# Side-chain replacements in a minibinder for an NAD(P)H-dependent oxidoreductase

The target is an NAD(P)H-dependent oxidoreductase from Chitinibacteraceae.

Target sequence: MNKNIKLVAISGSLRAASCNSALLRAVKAMAPIHIQVSLFEQMAFIPPFNPDINIDEFPLLAQLRDQIIAADGVLIASPEYAHGISGVMKNLLDWMVNTPAFVNKPVAILNAAPRAHHAFDSLKEVLTMMSANLLYEASITVPVIGEIKTTEAILRTPLICMDILKSLASFSEFDQATID

Starting binder sequence: SYTKKDKLEIFFEYLEALVRAMYIWVEDAQEKLGGKYPKEIEEAFKAIDKFDEFVKKQLEKIYQ

Predicted starting complex, target first:
Amino acid sequence: MNKNIKLVAISGSLRAASCNSALLRAVKAMAPIHIQVSLFEQMAFIPPFNPDINIDEFPLLAQLRDQIIAADGVLIASPEYAHGISGVMKNLLDWMVNTPAFVNKPVAILNAAPRAHHAFDSLKEVLTMMSANLLYEASITVPVIGEIKTTEAILRTPLICMDILKSLASFSEFDQATID
Amino acid sequence: SYTKKDKLEIFFEYLEALVRAMYIWVEDAQEKLGGKYPKEIEEAFKAIDKFDEFVKKQLEKIYQ
Repeated sequence: MNKNIKLVAISGSLRAASCNSALLRAVKAMAPIHIQVSLFEQMAFIPPFNPDINIDEFPLLAQLRDQIIAADGVLIASPEYAHGISGVMKNLLDWMVNTPAFVNKPVAILNAAPRAHHAFDSLKEVLTMMSANLLYEASITVPVIGEIKTTEAILRTPLICMDILKSLASFSEFDQATID
Repeated sequence: SYTKKDKLEIFFEYLEALVRAMYIWVEDAQEKLGGKYPKEIEEAFKAIDKFDEFVKKQLEKIYQ
């Protein structure tokens, strides 16, 4: 039985200084060797969703779809823009609605801002409608605010690092449960 | 199913991840202390080094 876990990590921010992107990079850096975290960093190149266009016409998007299908889980960190999911994140989810990528897919929502509850709640609703398997124990709010805005600062913060490890460990516990 | 070997590998791989973080945390403490307690900082690095070596040896044995 394969103990290795493959996770795709997706940031809903295009900003170079994004706290959400920094959090996902810290997750990748903290991951134990049996958990492989692949960051998707090309959100800016995903075209606007158009239901008349086949996803396979865009190699980057089709590759992401296939990567998510093959993954054991997905990590999502999105900023809250105008009390909602960022436009680029919602756009990506729109492309995935008619694919099997998120059906029964284990998903954890990592929130880098305690006050971003509208985006967090909206993400839960959308992913539930897409039939994703939301992992509530792996979904956490981590206070990446103030001086703790970069990957390096996050990694220097023991309590955040322990929350990251706890979140990652929940994917291992999920794998054990599904084996039974 | 996770085998007993798989569970042991997972355990030590989490310890290895923690070792990486502990080096970062001691380096951060050293900076924030501004050069105070140099002996205690040196001892902390040496303790982490020994623990790192132990964890790596356990993983090498398990991976055989």

Every structure and every effect on binding described here comes from computation, not from experiment.

## Y14I and A17L

Following Y14I and A17L, the binder is predicted to bind much more weakly. Both positions lie in its first helix. Tyr14 originally rests against target Pro32, His34, Leu165 and Ala169 and hydrogen-bonds to the Ala169 backbone, while binder Ala17 meets target Pro32. The mutant cannot be placed reliably. Losing the ring and crowding Pro32 are both possible causes.

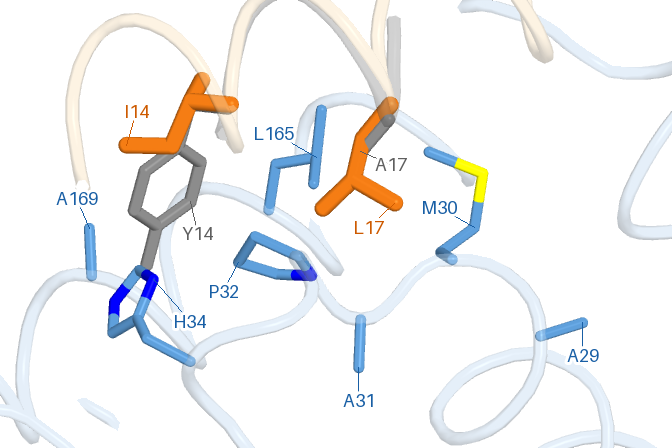
Y14I and A17L laid onto the earlier pose near target Pro32, His34 and Ala169, with old side chains gray, new ones orange and target residues blue. These views use one predicted model apiece and draw its polar contacts as dashes; the text follows the consensus of the predictions, so the two can differ.

## Y14W

Y14W seems to diminish predicted affinity. Tryptophan keeps the tyrosine's neighbors, adds target Ile35 and Leu168, and hydrogen-bonds to target Asp175, but loses the bond to the Ala169 backbone. Broader contact apparently does not make up for the fit of the phenol ring and its hydroxyl.

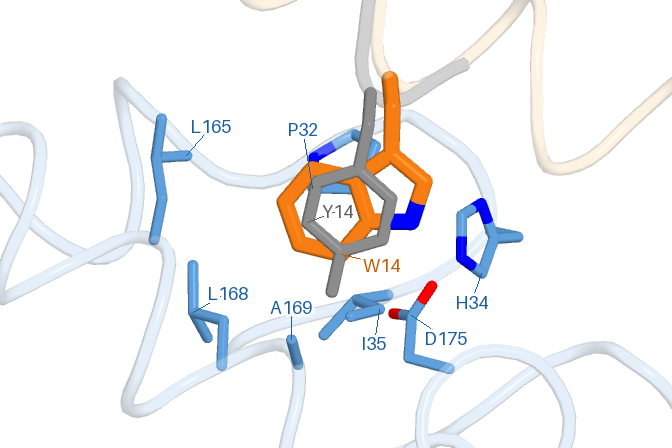
Y14W among target Pro32, His34, Leu165, Ala169 and Asp175.

## E13A and D28N

When E13A and D28N enter the working design, modelled binding declines sharply. In the first helix, Glu13 forms a salt bridge with target Lys3 and hydrogen bonds with target His34; alanine only grazes this region. Asn28 still touches target Arg156 but lacks the aspartate's salt bridge. Binder Glu9 and Ile10 also lose Lys3. Two charges disappear together, so their costs cannot be separated.

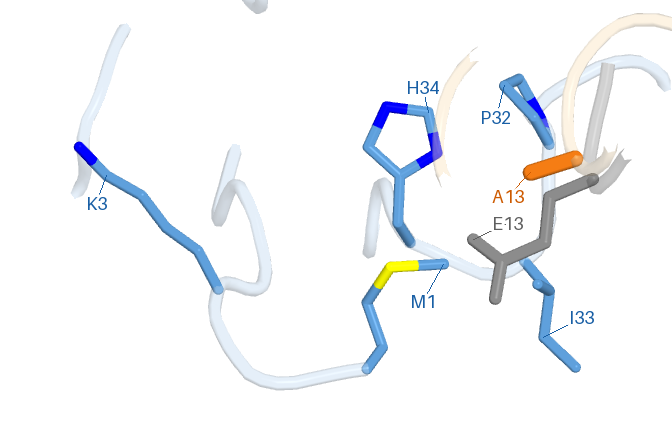
E13A beside target Lys3, Ile33 and His34.

## R20G

With R20G, the binder is expected to bind more weakly. Arg20 reaches from the first helix to hydrogen-bond with the backbone of target Ala29 and Ala31, whereas glycine makes no lasting contact. The lost bonds probably matter, and glycine may also loosen the helix.

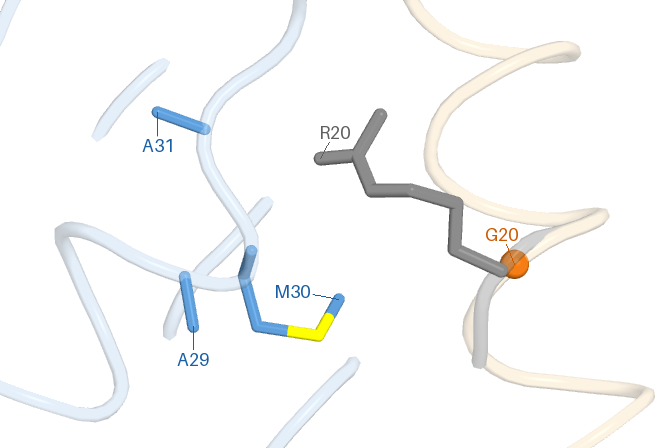
R20G near target Ala29, Met30 and Ala31.

## A17F

A17F appears to diminish computed affinity greatly. The methyl group of binder Ala17 sits against target Pro32, and with phenylalanine there no dependable binding arrangement emerges. The helix likely passes too close to this target loop to admit a ring.

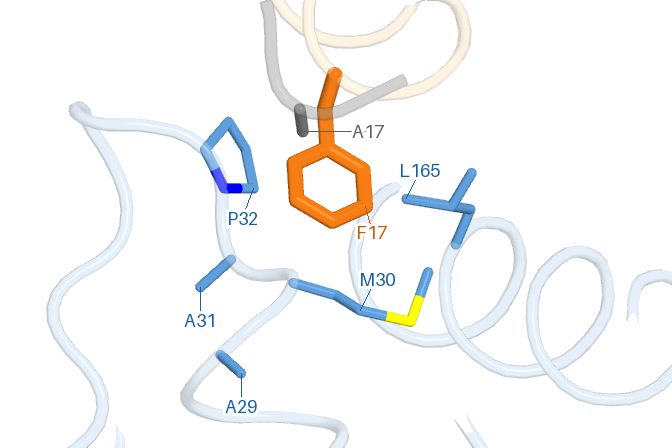
A17F near target Met30, Pro32 and Leu165.

## D6E

When D6E is introduced, predicted binding improves. Both acids, early in the first helix, lie against target Lys3. The new contact is elsewhere: binder Tyr2 gains a hydrogen bond to the backbone of target Ser172. Glutamate's greater reach and helix preference may help settle this end of the binder. D6E joins the working design.

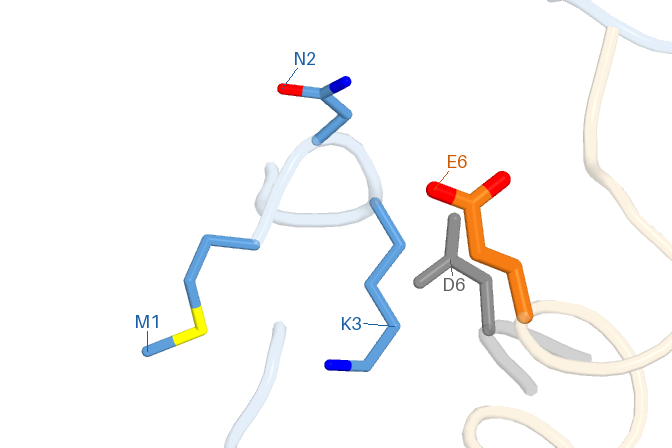
D6E beside target Met1, Asn2 and Lys3.

## Y2E

Following Y2E, the binder is predicted to bind far more weakly. Tyr2, in the binder's N-terminal loop, touches target Lys3 and Ser172 and hydrogen-bonds to the latter's backbone. Glutamate holds no steady contact, suggesting that a negative charge cannot stand in for the ring, even near a lysine.

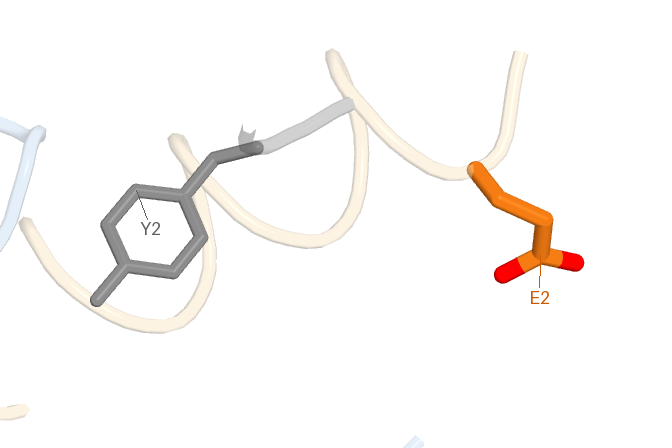
Y2E with the old binder laid onto the new pose, and no target residue close enough to be drawn.

## Y14K

Y14K seems to cut predicted affinity severely. In the working design, Tyr14 lies among target Pro32, His34, Leu165, Leu168 and Ala169, hydrogen-bonding to Ser172 and the backbone of Leu168 and Ala169. The lysine mutant has no trustworthy placement. A flexible, charged chain is probably a poor match for this largely nonpolar site.

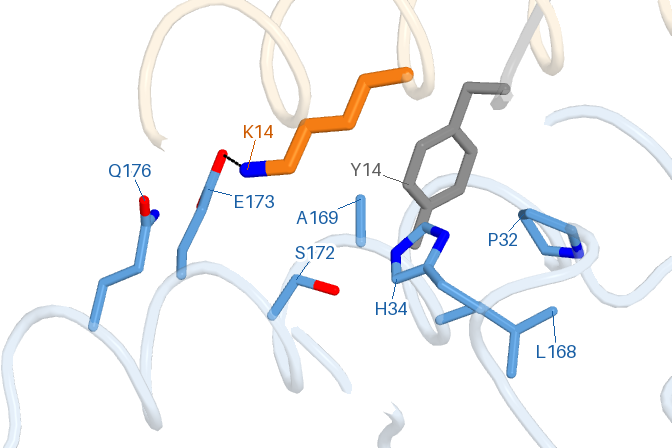
Y14K near target Pro32, His34, Leu168, Ala169 and Ser172.

## I10Y

When I10Y is introduced, modelled binding falls steeply. Ile10, in the first helix, touches target Lys3 and His34. Tyrosine keeps both, reaches target Ser172 and hydrogen-bonds to the Lys3 backbone. However, binder Tyr2 loses its bond to Ser172 and binder Glu9 its salt bridge to Lys3, so the larger ring may be displacing its neighbors.

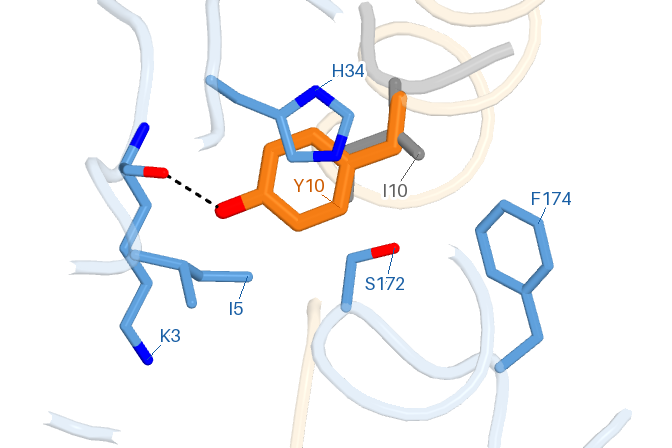
I10Y among target Lys3, His34, Ser172 and Phe174.

## L18N

After L18N, the binder is expected to bind much more weakly. Leu18, in the first helix, only brushes target Met162, and asparagine only brushes target Leu165. Binder Lys7 gains contact with target Phe174, while binder Tyr2 loses its bond to Ser172. These contacts hardly explain so large a drop; leucine may support the binder's own fold.

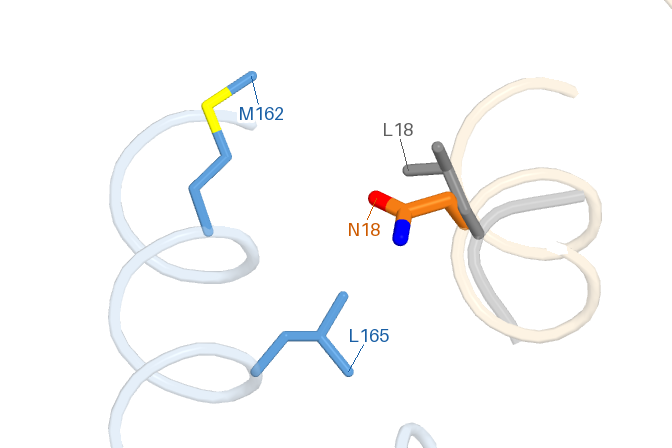
L18N near target Met162 and Leu165.

## E9D

E9D appears to lower computed affinity substantially. Glu9 extends from the first helix into a salt bridge with target Lys3. Aspartate has the same charge but, one methylene shorter, makes no stable contact. Binder Ile10 also loses Lys3, and binder Glu13 its salt bridge to it. Reach seems important for holding this cluster together.

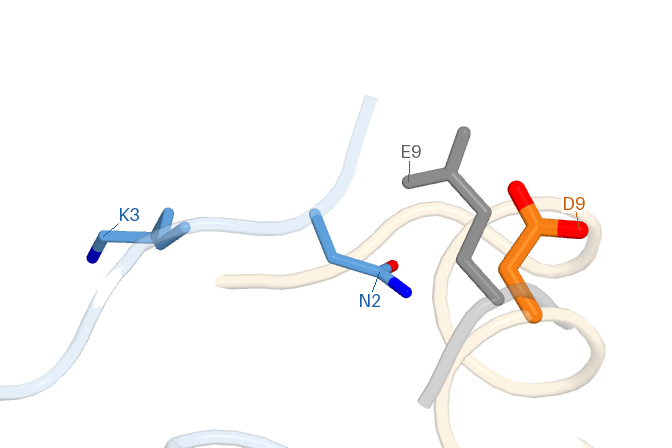
E9D beside target Asn2 and Lys3.

## S1G and A21L

When S1G and A21L are introduced, predicted binding improves. At the binder's tip, serine skims target Asp175 and glycine skims target Met1. In the first helix, Ala21 touches target Met30, and leucine extends that contact to target Cys161. Filling the space between these two target helices is the likelier cause, though neither replacement is tried alone. Both join the working design.

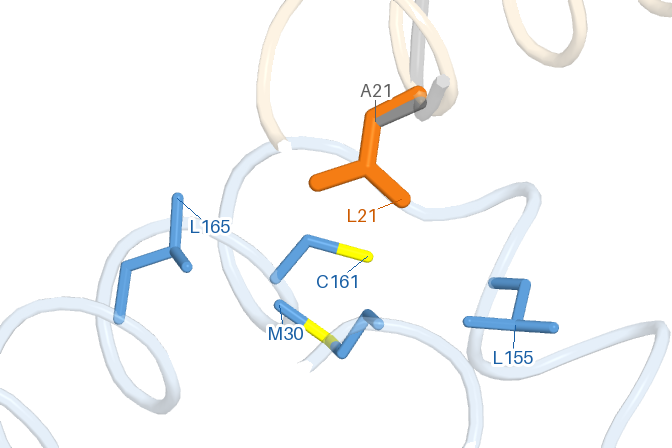
A21L among target Met30, Leu155, Cys161 and Leu165.

## E9V and D28P

Following E9V and D28P, the binder is predicted to bind far more weakly. Val9 still touches target Lys3 and Pro28 still touches target Arg156, but both salt bridges are gone, and proline may distort the helix. New contacts elsewhere, binder Glu6 with target Met1 and a salt bridge from binder Glu27 to Arg156, do not compensate.

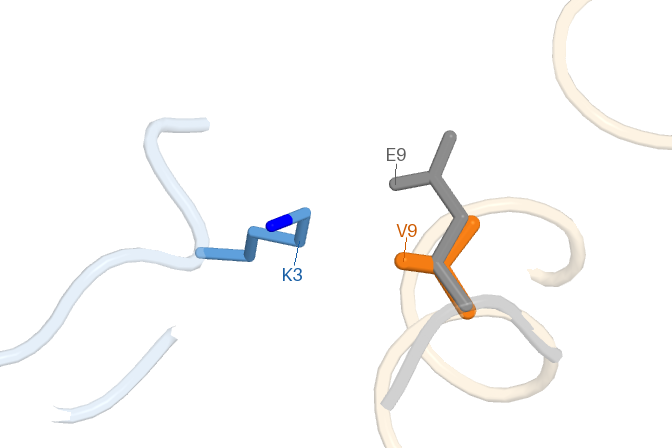
E9V beside target Lys3.

## E6D and E31M

E6D with E31M seems to leave predicted affinity about intact. Asp6 touches target Lys3 as glutamate does. Met31, farther along the first helix, gives up the salt bridge to target Arg156, while binder Glu13 gains a hydrogen bond to the backbone of target His34. The bridge may be dispensable, or the changes may offset each other. The working design keeps Glu6 and Glu31.

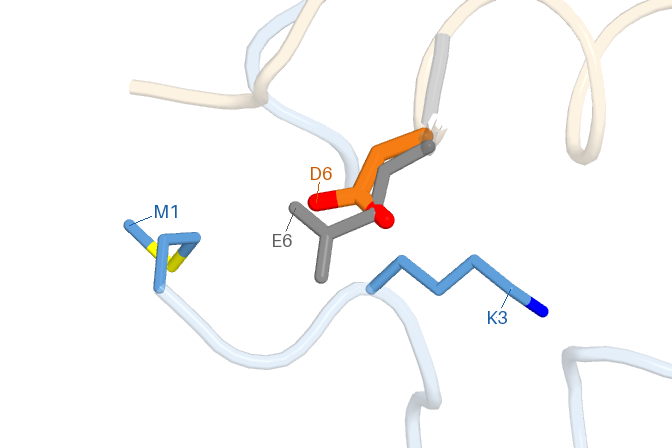
E6D near target Met1 and Lys3.

## Y14A and W25Y

When Y14A and W25Y are introduced, modelled binding declines drastically. Alanine removes the ring and hydroxyl at position 14. Trp25, also in the first helix, normally lies against target Arg156, Pro158 and Cys161 and hydrogen-bonds to the backbone of target Leu155, an arrangement tyrosine may not reproduce. The mutant has no reliable placement, and either replacement could be responsible.

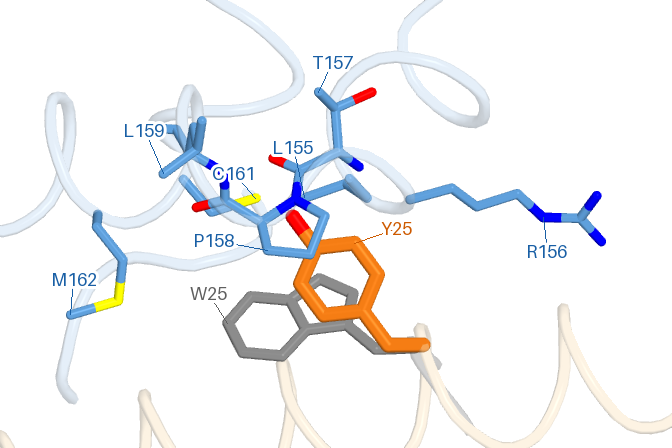
W25Y laid onto the earlier pose near target Leu155, Arg156, Pro158 and Cys161.

## Y2N and E13W

With Y2N and E13W, the binder is expected to bind more weakly. Tyr2's contacts with target Met1, Lys3 and Ser172 give way to a glancing touch on target Glu173. Trp13 stays against target Ile33 and His34 but lacks the salt bridge to Lys3 and the hydrogen bond to His34. Binder Glu9 and Ile10 also lose packing, so this whole end probably loosens.

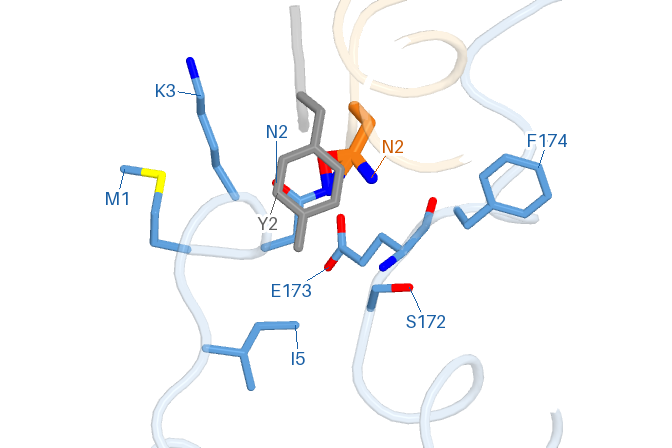
Y2N near target Met1, Lys3, Ser172 and Glu173.

## E13S

E13S appears to diminish computed affinity. Serine hydrogen-bonds to target His34 and to the backbone of Ile33 and His34, but cannot form a salt bridge with target Lys3. Binder Glu9 loses its own bridge too, and binder Tyr63 takes over contact with target Met1 from Tyr2. Hydrogen bonding apparently does not replace the charge.

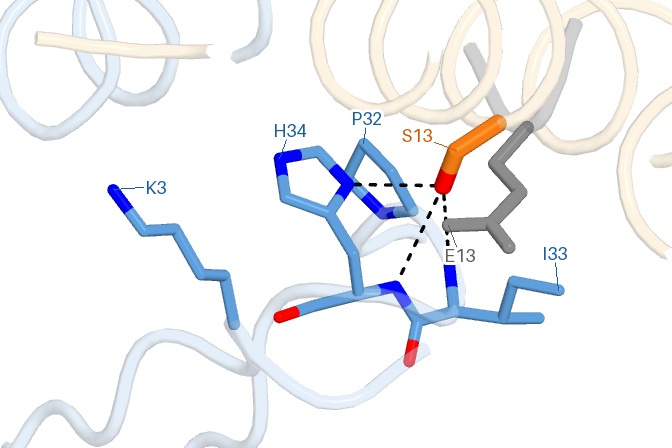
E13S beside target Lys3, Ile33 and His34.

## Y14V and E31Q

When Y14V and E31Q are introduced, predicted binding declines. Of the tyrosine's contacts, Val14 retains only target Pro32, and Gln31 loses the salt bridge to target Arg156. Since the E6D and E31M mutant tolerates losing that bridge, the missing ring is the likelier cause.

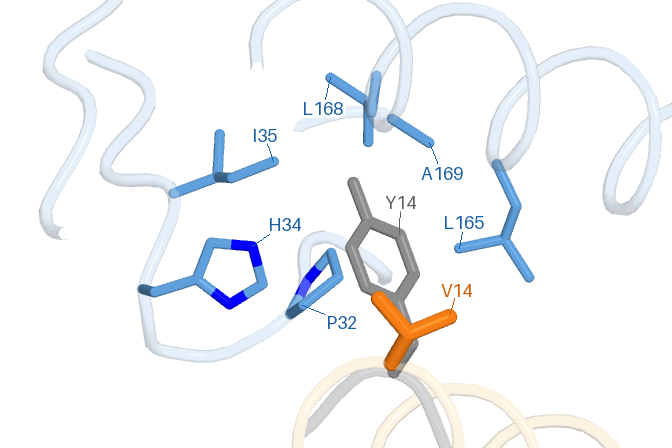
Y14V near target Pro32, His34, Leu165 and Ala169.

## The final design

The best design carries S1G, D6E and A21L. It is predicted to bind far more strongly than the starting binder, and its interface is modelled with confidence.

Final binder sequence: GYTKKEKLEIFFEYLEALVRLMYIWVEDAQEKLGGKYPKEIEEAFKAIDKFDEFVKKQLEKIYQ

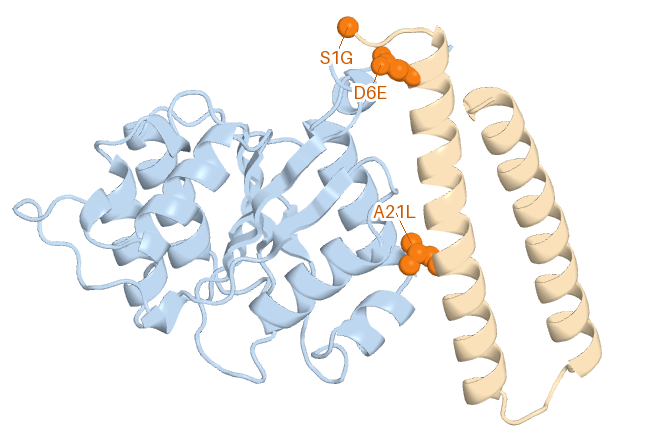
The whole final complex, with the target pale blue, the binder pale orange and side chains that differ from the start as orange spheres.

## What this target wants from a binder

The predictions favor one long helix running from target Lys3, past the Pro32–His34 loop, to Arg156. Near Lys3, they favor glutamates at binder positions 9 and 13, a compact isoleucine at 10 and tyrosine at 2. Glutamate at 6 helps when first introduced, though a later mutant does as well without it.

In the middle, they favor tyrosine at binder position 14, a small alanine at 17, arginine at 20 to bond with the target backbone, and leucine at 18 despite its slight contact. Leucine at 21, against target Met30 and Cys161, also looks useful. Near target Arg156, binder Trp25 and Asp28 are worth keeping, although each is changed only in a pair. Binder Ile24 contacts this patch but is untested, and Glu31 looks more negotiable.

The predictions disfavor shortening or neutralizing binder Glu9 and Glu13, putting rings at positions 10 or 17, and exchanging Tyr14 for any of the alternatives tried. Extra contacts at one position can still accompany weaker predicted binding when existing bonds are lost.